The target is a KTSC domain-containing protein from Fulvivirga, possibly just one domain of it.

Target sequence: MKQIFIILLLFTTTISIAQVQHNFEKGPENTNCHELPPEFANHNEAIKALTSTTFRLKETLSISKHLNPQALRYYSCDGKSGYLVAKETDSTYQVYPQIPYKLWQEFSESKDPVYFYKEKIKTQYSKLPQ

Starting nanobody, numbered sequentially along the chain: QVQLQESGGGLVQAGGSLRLSCAVSGSISSLAFVDWYRQAPGKQRELVASLFSSGSTNYADSVKGRFTITRDNAKNTVYLQMNSLKPEDTAVYYCHAYKLLSYDPNDYVEYWGQGTQVTVSS

Backbone model:
């Protein structure tokens, strides 16, 4: 039941906007997530870098200290994909790179985040090694 | 088809305020986030503010503390409240958004408004 909506050709429109075509955009000045390496060797390196970096988007979903996961945090530089850090226990964290923002949106709206994490994240995406 | 229409631009003296509106003709909740960009004459277009579907916001350092992005879901409209305006804020302001079509982050549709002129006189 997946749909691909490629459709919406909208803008055709406008003469002045099309005429003034700007081929690049300046990102927010208050972020340094462009300085991150393309890959991390392990989750400890990732957590250290992610917690010391300013991102365009940083969001937290607290669930319960009695559940798995207890909390989740999402870091994105571009608003399209990002890193998901899952606190699974008091001392256990997992880092999932390249998590789509659309998936995070759906996760944030889920009525059953424990199920969502297990079935949509843990089984579908690769975590960084320990 | 989603369309973005800006309004609320104009001429204002330094220290004044303006509120820009971006009306969305379609569901605003289907957009990943809504941004305001600006472009001054002879300069690159720059990101001013972002409002994410969660309600999270982000601002360029040059406007932080003076500008506020908000939305009204009932009116399908995003606002940029601009306070303590400076001549350096003179630009065409554009509303921007995109809709993610799948979990592939490269699978999206992008929307731009036509722009609204803001002129801050000294």

All structures and binding effects described here are computed predictions, and none has been measured.

Problem. The starting nanobody is the first reference. How does a mutant with L101I, in CDR3, compare?

Solution. The two are about level by the score. The binder's L101 has no stable contact with the target, and isoleucine only grazes target K102. Exchanging similar hydrophobic side chains at the edge of the interface seems to matter little, and the reference stays.

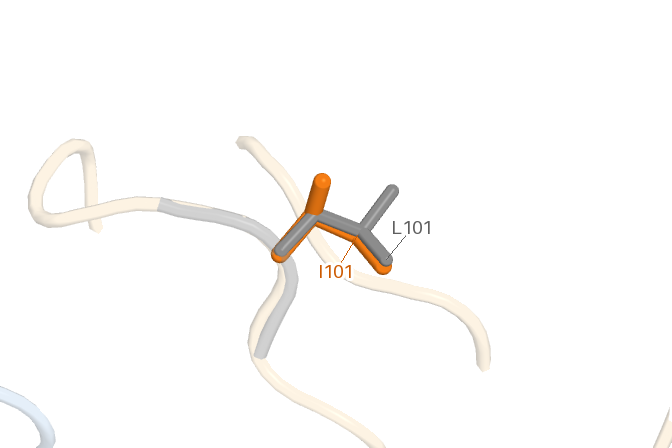
L101I, with the old binder laid onto the new pose, shows the old side chain in gray and the new in orange, while target residues, blue in these close-ups, are too distant to be drawn. In every panel, a dashed line is a polar contact in that particular model; the text goes by what most predictions agree on, which may be fewer bonds.

Problem. What follows from F52Y+D107G, in CDR2 and CDR3?

Solution. This mutant is far inferior by the score, and no reliable pose is found. In the reference, binder F52 rests against target R56, L57 and Y101, whereas D107 makes no lasting contact. An added hydroxyl might crowd that site, or glycine might loosen CDR3, but the two effects cannot be separated. Neither replacement is kept.

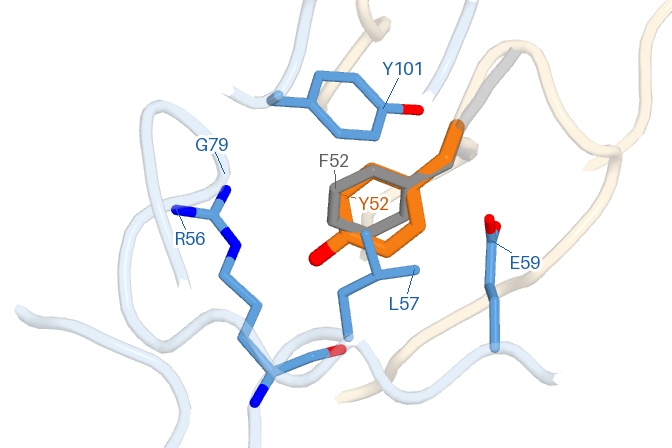
F52Y is overlaid on the reference pose beside target R56, L57, E59, G79 and Y101.

Problem. How does the nanobody fare with A32D+V109I, in CDR1 and CDR3?

Solution. It is superior by the score and becomes the reference. Binder A32 lay against target Y101, while D32 forms a salt bridge with target K102. Position 109 has no persistent contact as either valine or isoleucine. The pose shifts, and binder F52 now also meets target G79. Pairing an acid with the lysine is a plausible benefit, though neither replacement is tested alone. Both carry forward.

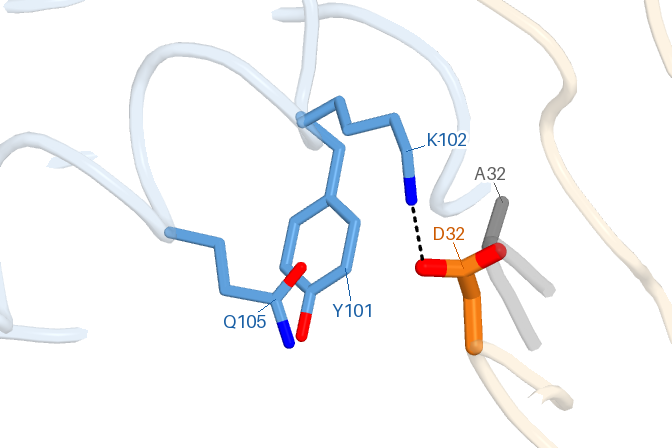
A32D is shown with target Y101, K102 and Q105.

Problem. What does the single CDR1 replacement F33Y do?

Solution. By the score, the mutant is far inferior. Binder F33 sits against target G79 in the reference, and with tyrosine the complex cannot be placed with confidence. Glycine has no side chain, so a ring can approach its backbone closely, and such a fit may leave no room for even a hydroxyl. F33 stays.

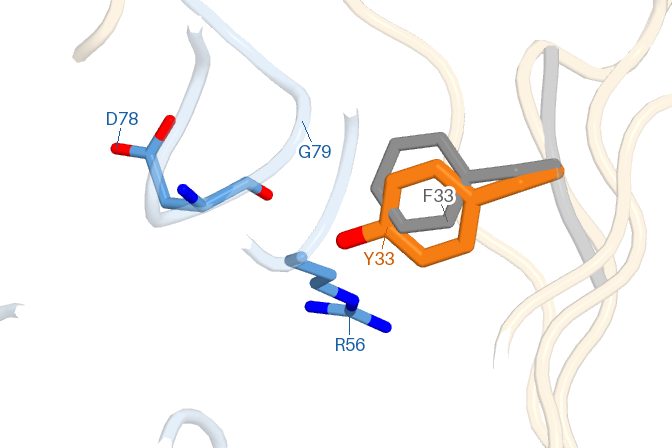
F33Y is overlaid on the reference pose near target R56, D78 and G79.

Problem. Where does N58R+D104L, in CDR2 and CDR3, stand against the reference?

Solution. It is far inferior by the score and yields no dependable pose. Binder N58 lies against target R56, so an arginine here would bring extra bulk and a like charge to that residue. D104 has no regular target contact, but leucine could alter its loop. Either might be responsible, and both are dropped.

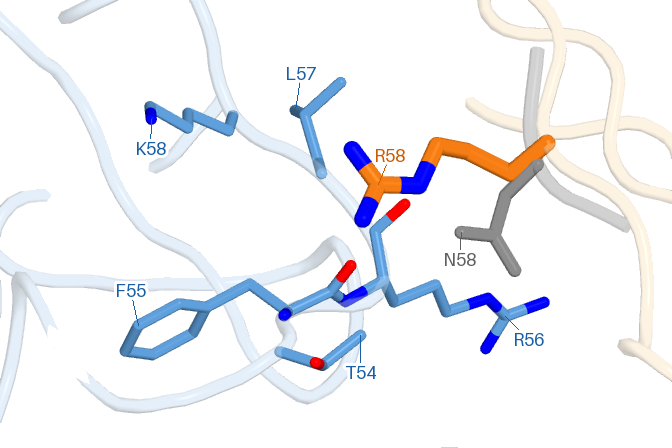
N58R is overlaid on the reference pose with target T54, F55, R56, L57 and K58.

Problem. What happens with F33G+I109V, which changes CDR1 and restores the original valine in CDR3?

Solution. The score marks this mutant as far inferior, and its placement is uncertain. Glycine removes the binder ring that covered target G79, while I109 had no stable contact to lose. Lost packing would fit the sensitivity seen with F33Y, although this pair does not isolate the cause. The reference is unchanged.

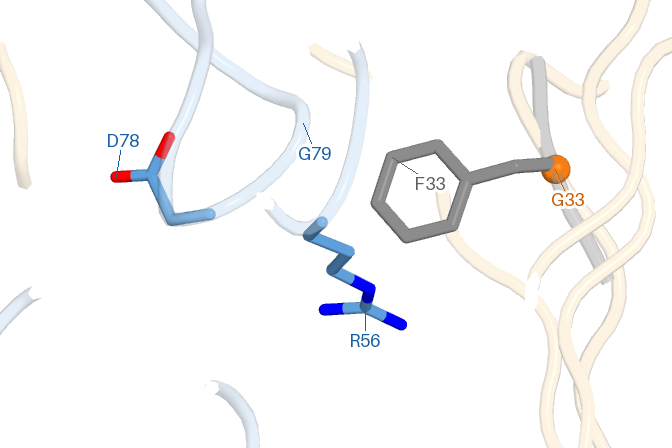
F33G is overlaid on the reference pose beside target R56, D78 and G79.

Problem. How do the same two positions respond to F33K+I109Y?

Solution. The result is far inferior by the score, again without a trustworthy pose. Lysine puts a flexible, positive chain in place of the flat ring on target G79, close to target R56. Tyrosine enlarges binder position 109, which was not engaging the target, and may contribute too. Every mutant lacking F33 fares poorly, suggesting that both its shape and its nonpolar character matter. Neither replacement is adopted.

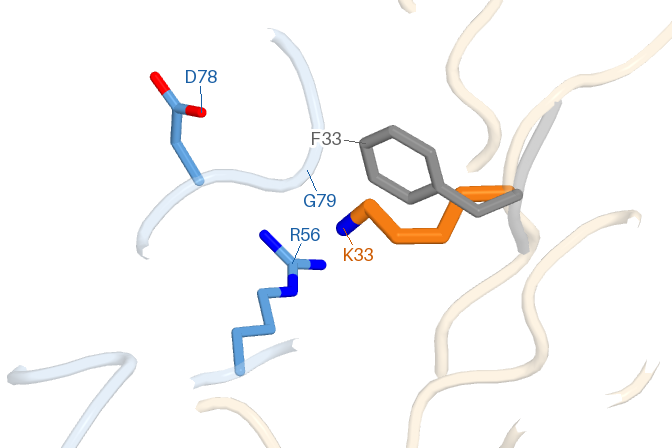
F33K is overlaid on the reference pose near target R56, D78 and G79.

Problem. What is the effect of N58S alone, in CDR2?

Solution. The mutant is inferior by the score. Like the binder's asparagine, serine lies against target R56, and in a shifted pose it also hydrogen bonds to that residue's backbone. These contacts do not explain the decline, and they show that an added hydrogen bond need not improve predicted binding. N58 is retained.

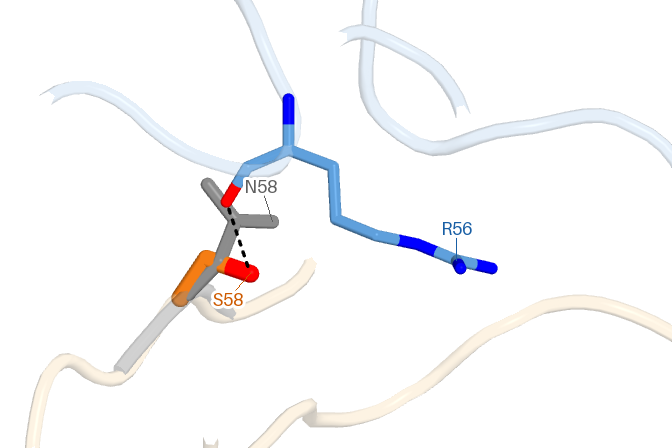
N58S is shown with target R56, the old binder laid onto the new pose.

Problem. How does the CDR3 pair Y103Q+Y108D compare?

Solution. It comes out inferior by the score. Binder Y103 nestled against target P100, K102, L103 and E106, hydrogen bonding to E106, while binder Y108 just brushed target K80. The mutant adopts a different pose, with Q103 against target K65 and D108 in a salt bridge with target R73. Losing the aromatic contact with the helix may outweigh these new partners, though the replacements are not separated. Both tyrosines stay.

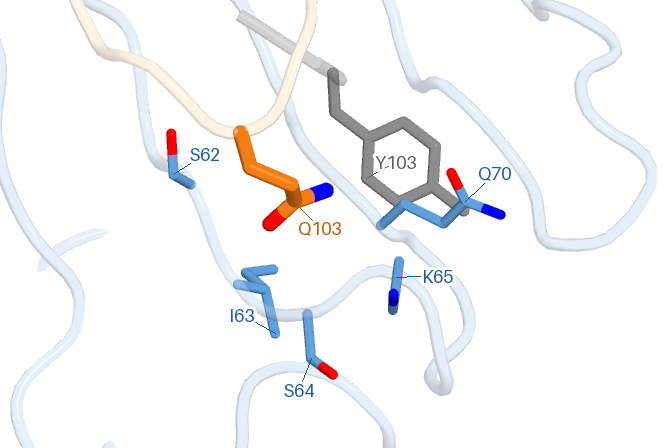
Y103Q is shown with target S62, I63, S64, K65 and Q70, the old binder laid onto the new pose.

Problem. What comes of S102D, in CDR3?

Solution. By the score, this mutant is inferior, and it is set aside. Serine and aspartate both only skim target K102, so the new charge makes no salt bridge. Elsewhere, binder framework residue Q44 gains a contact with target E25. The contacts offer no clear reason for the result, but an acid near a lysine is evidently no guarantee of a gain.

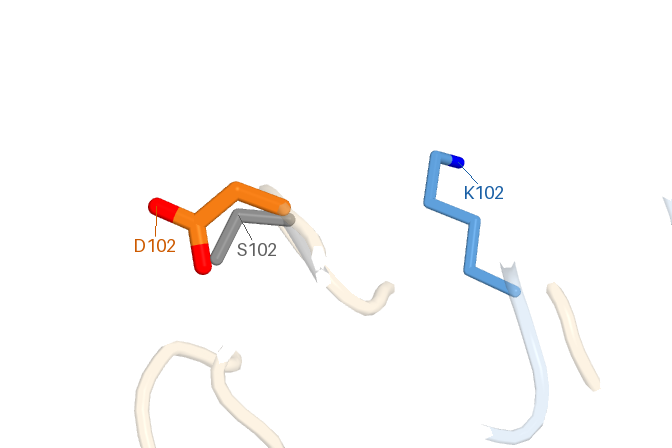
S102D is shown beside target K102.

Problem. How does the CDR3 replacement L100A affect the design?

Solution. The score rates the mutant superior, so it is the new reference, carrying A32D+L100A+V109I. Binder L100 leaned on target Y101, whereas alanine touches the neighbouring K102. The smaller side chain may let the loop settle more comfortably against the target helix. Because this replacement is made alone, the gain can be assigned to it.

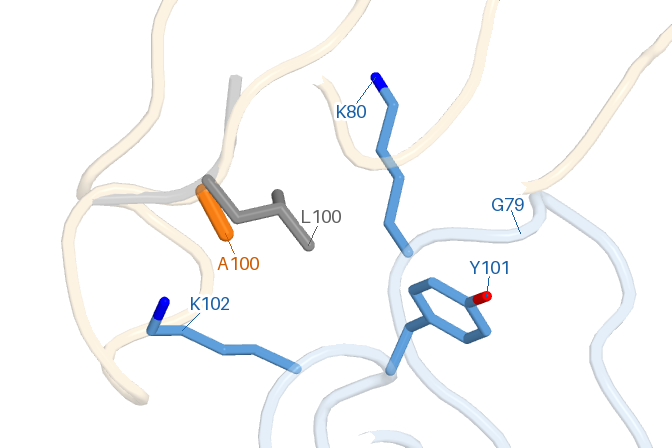
L100A is shown with target G79, K80, Y101 and K102.

Problem. What does S54N, in CDR2, change?

Solution. It leaves the design far inferior by the score. Asparagine preserves the serine's hydrogen bond to target E59, but the pose shifts. Binder S53 loses its hydrogen bond to target Y101, and binder S56 no longer packs against E59. The larger side chain probably displaces this serine-rich turn, keeping its own bond at its neighbours' expense. S54 remains.

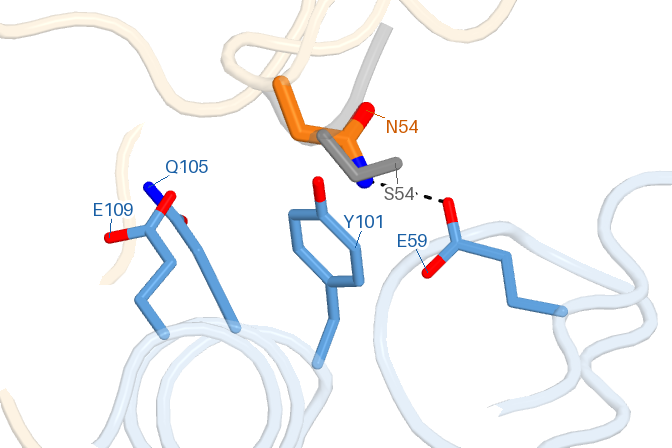
S54N is shown with target E59, Y101, Q105 and E109.

Problem. What results from D35G+N58G, in CDR1 and CDR2?

Solution. This mutant is far inferior by the score, with no convincing pose. Both binder residues engage target R56 in the reference: D35 forms a salt bridge, while N58 lies against it and hydrogen bonds to its backbone. Two glycines remove those side chains and add flexibility. The outcome suggests that holding R56 matters, without showing which loss costs more. The reference stands.

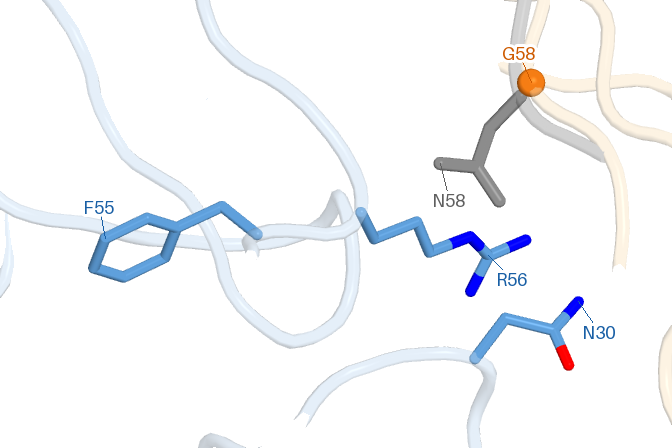
N58G is overlaid on the reference pose with target N30, F55 and R56.

Problem. How does D32K+F52V, in CDR1 and CDR2, perform?

Solution. Far inferior by the score, it has no pose that can be relied on. In the current reference, binder D32 rests on target Y101, and binder F52 spans target R56, L57, G79 and Y101. Lysine may be repelled by target K102, and valine is probably too short to fill the ring's place. The blame cannot be divided, and neither is kept.

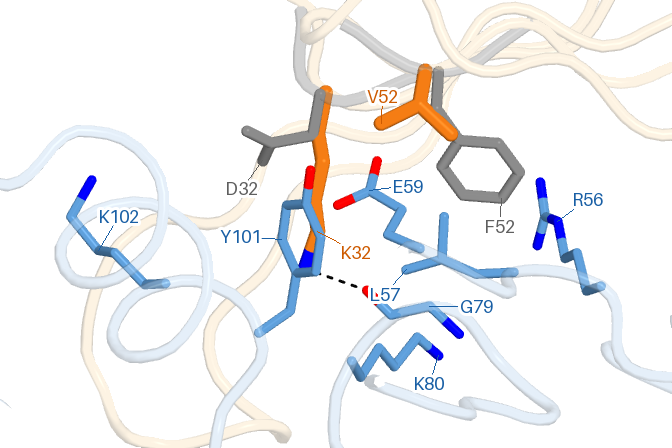
F52V and D32K are shown with target R56, L57, E59, G79, K80, Y101 and K102.

Problem. What is the outcome of S50D, in CDR2?

Solution. Mutant and reference are roughly equal by the score. Binder S50 hydrogen bonds to target R56, whereas aspartate presses against it and forms a salt bridge. Meanwhile, binder F33 and F52 lose their packing on R56, and binder N58 loses its bond to that residue's backbone. The gains and losses appear to cancel, so S50 stays.

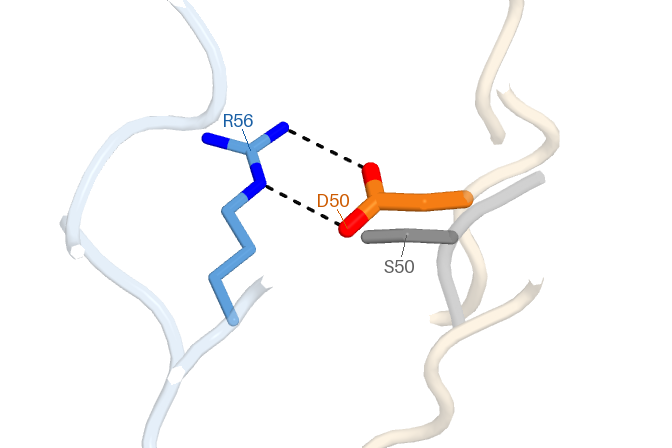
S50D is shown beside target R56.

The best design overall carries A32D+L100A+V109I and is far superior to the starting nanobody by the score. Its interface is predicted with moderate confidence.

Final sequence: QVQLQESGGGLVQAGGSLRLSCAVSGSISSLDFVDWYRQAPGKQRELVASLFSSGSTNYADSVKGRFTITRDNAKNTVYLQMNSLKPEDTAVYYCHAYKALSYDPNDYIEYWGQGTQVTVSS

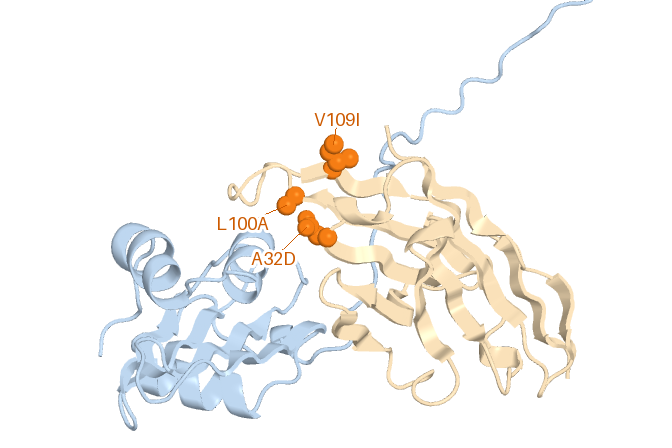
The final complex shows the target in pale blue, the binder in pale orange and the side chains that differ from the start as orange spheres.

The predictions favor a binder that surrounds target R56. Binder D35 supplies the opposite charge, S50 and N58 supply hydrogen bonds, and F33, L47 and F52 provide packing. Phenylalanine is favored at 33, where even tyrosine is costly, and apparently at 52, although that position changes only alongside others. Small serines at binder positions 53, 54 and 56 suit the hydrogen bonds to target Y101 and E59.

Along the target's helix, the predictions favor a small alanine at binder position 100 and appear to prefer tyrosine at 103, which covers target K102, L103 and E106. Binder D32, introduced together with I109, ends up against target Y101, without its earlier salt bridge. Target K80 is met by binder F33 and Y98 and by a salt bridge from E110.

The predictions argue against enlarging binder S54, replacing F33 or N58, placing an acid at 102 and, more tentatively, bringing positive charge near target R56 or K102. They favor preserving the fit of the whole cluster over adding a single hydrogen bond or salt bridge.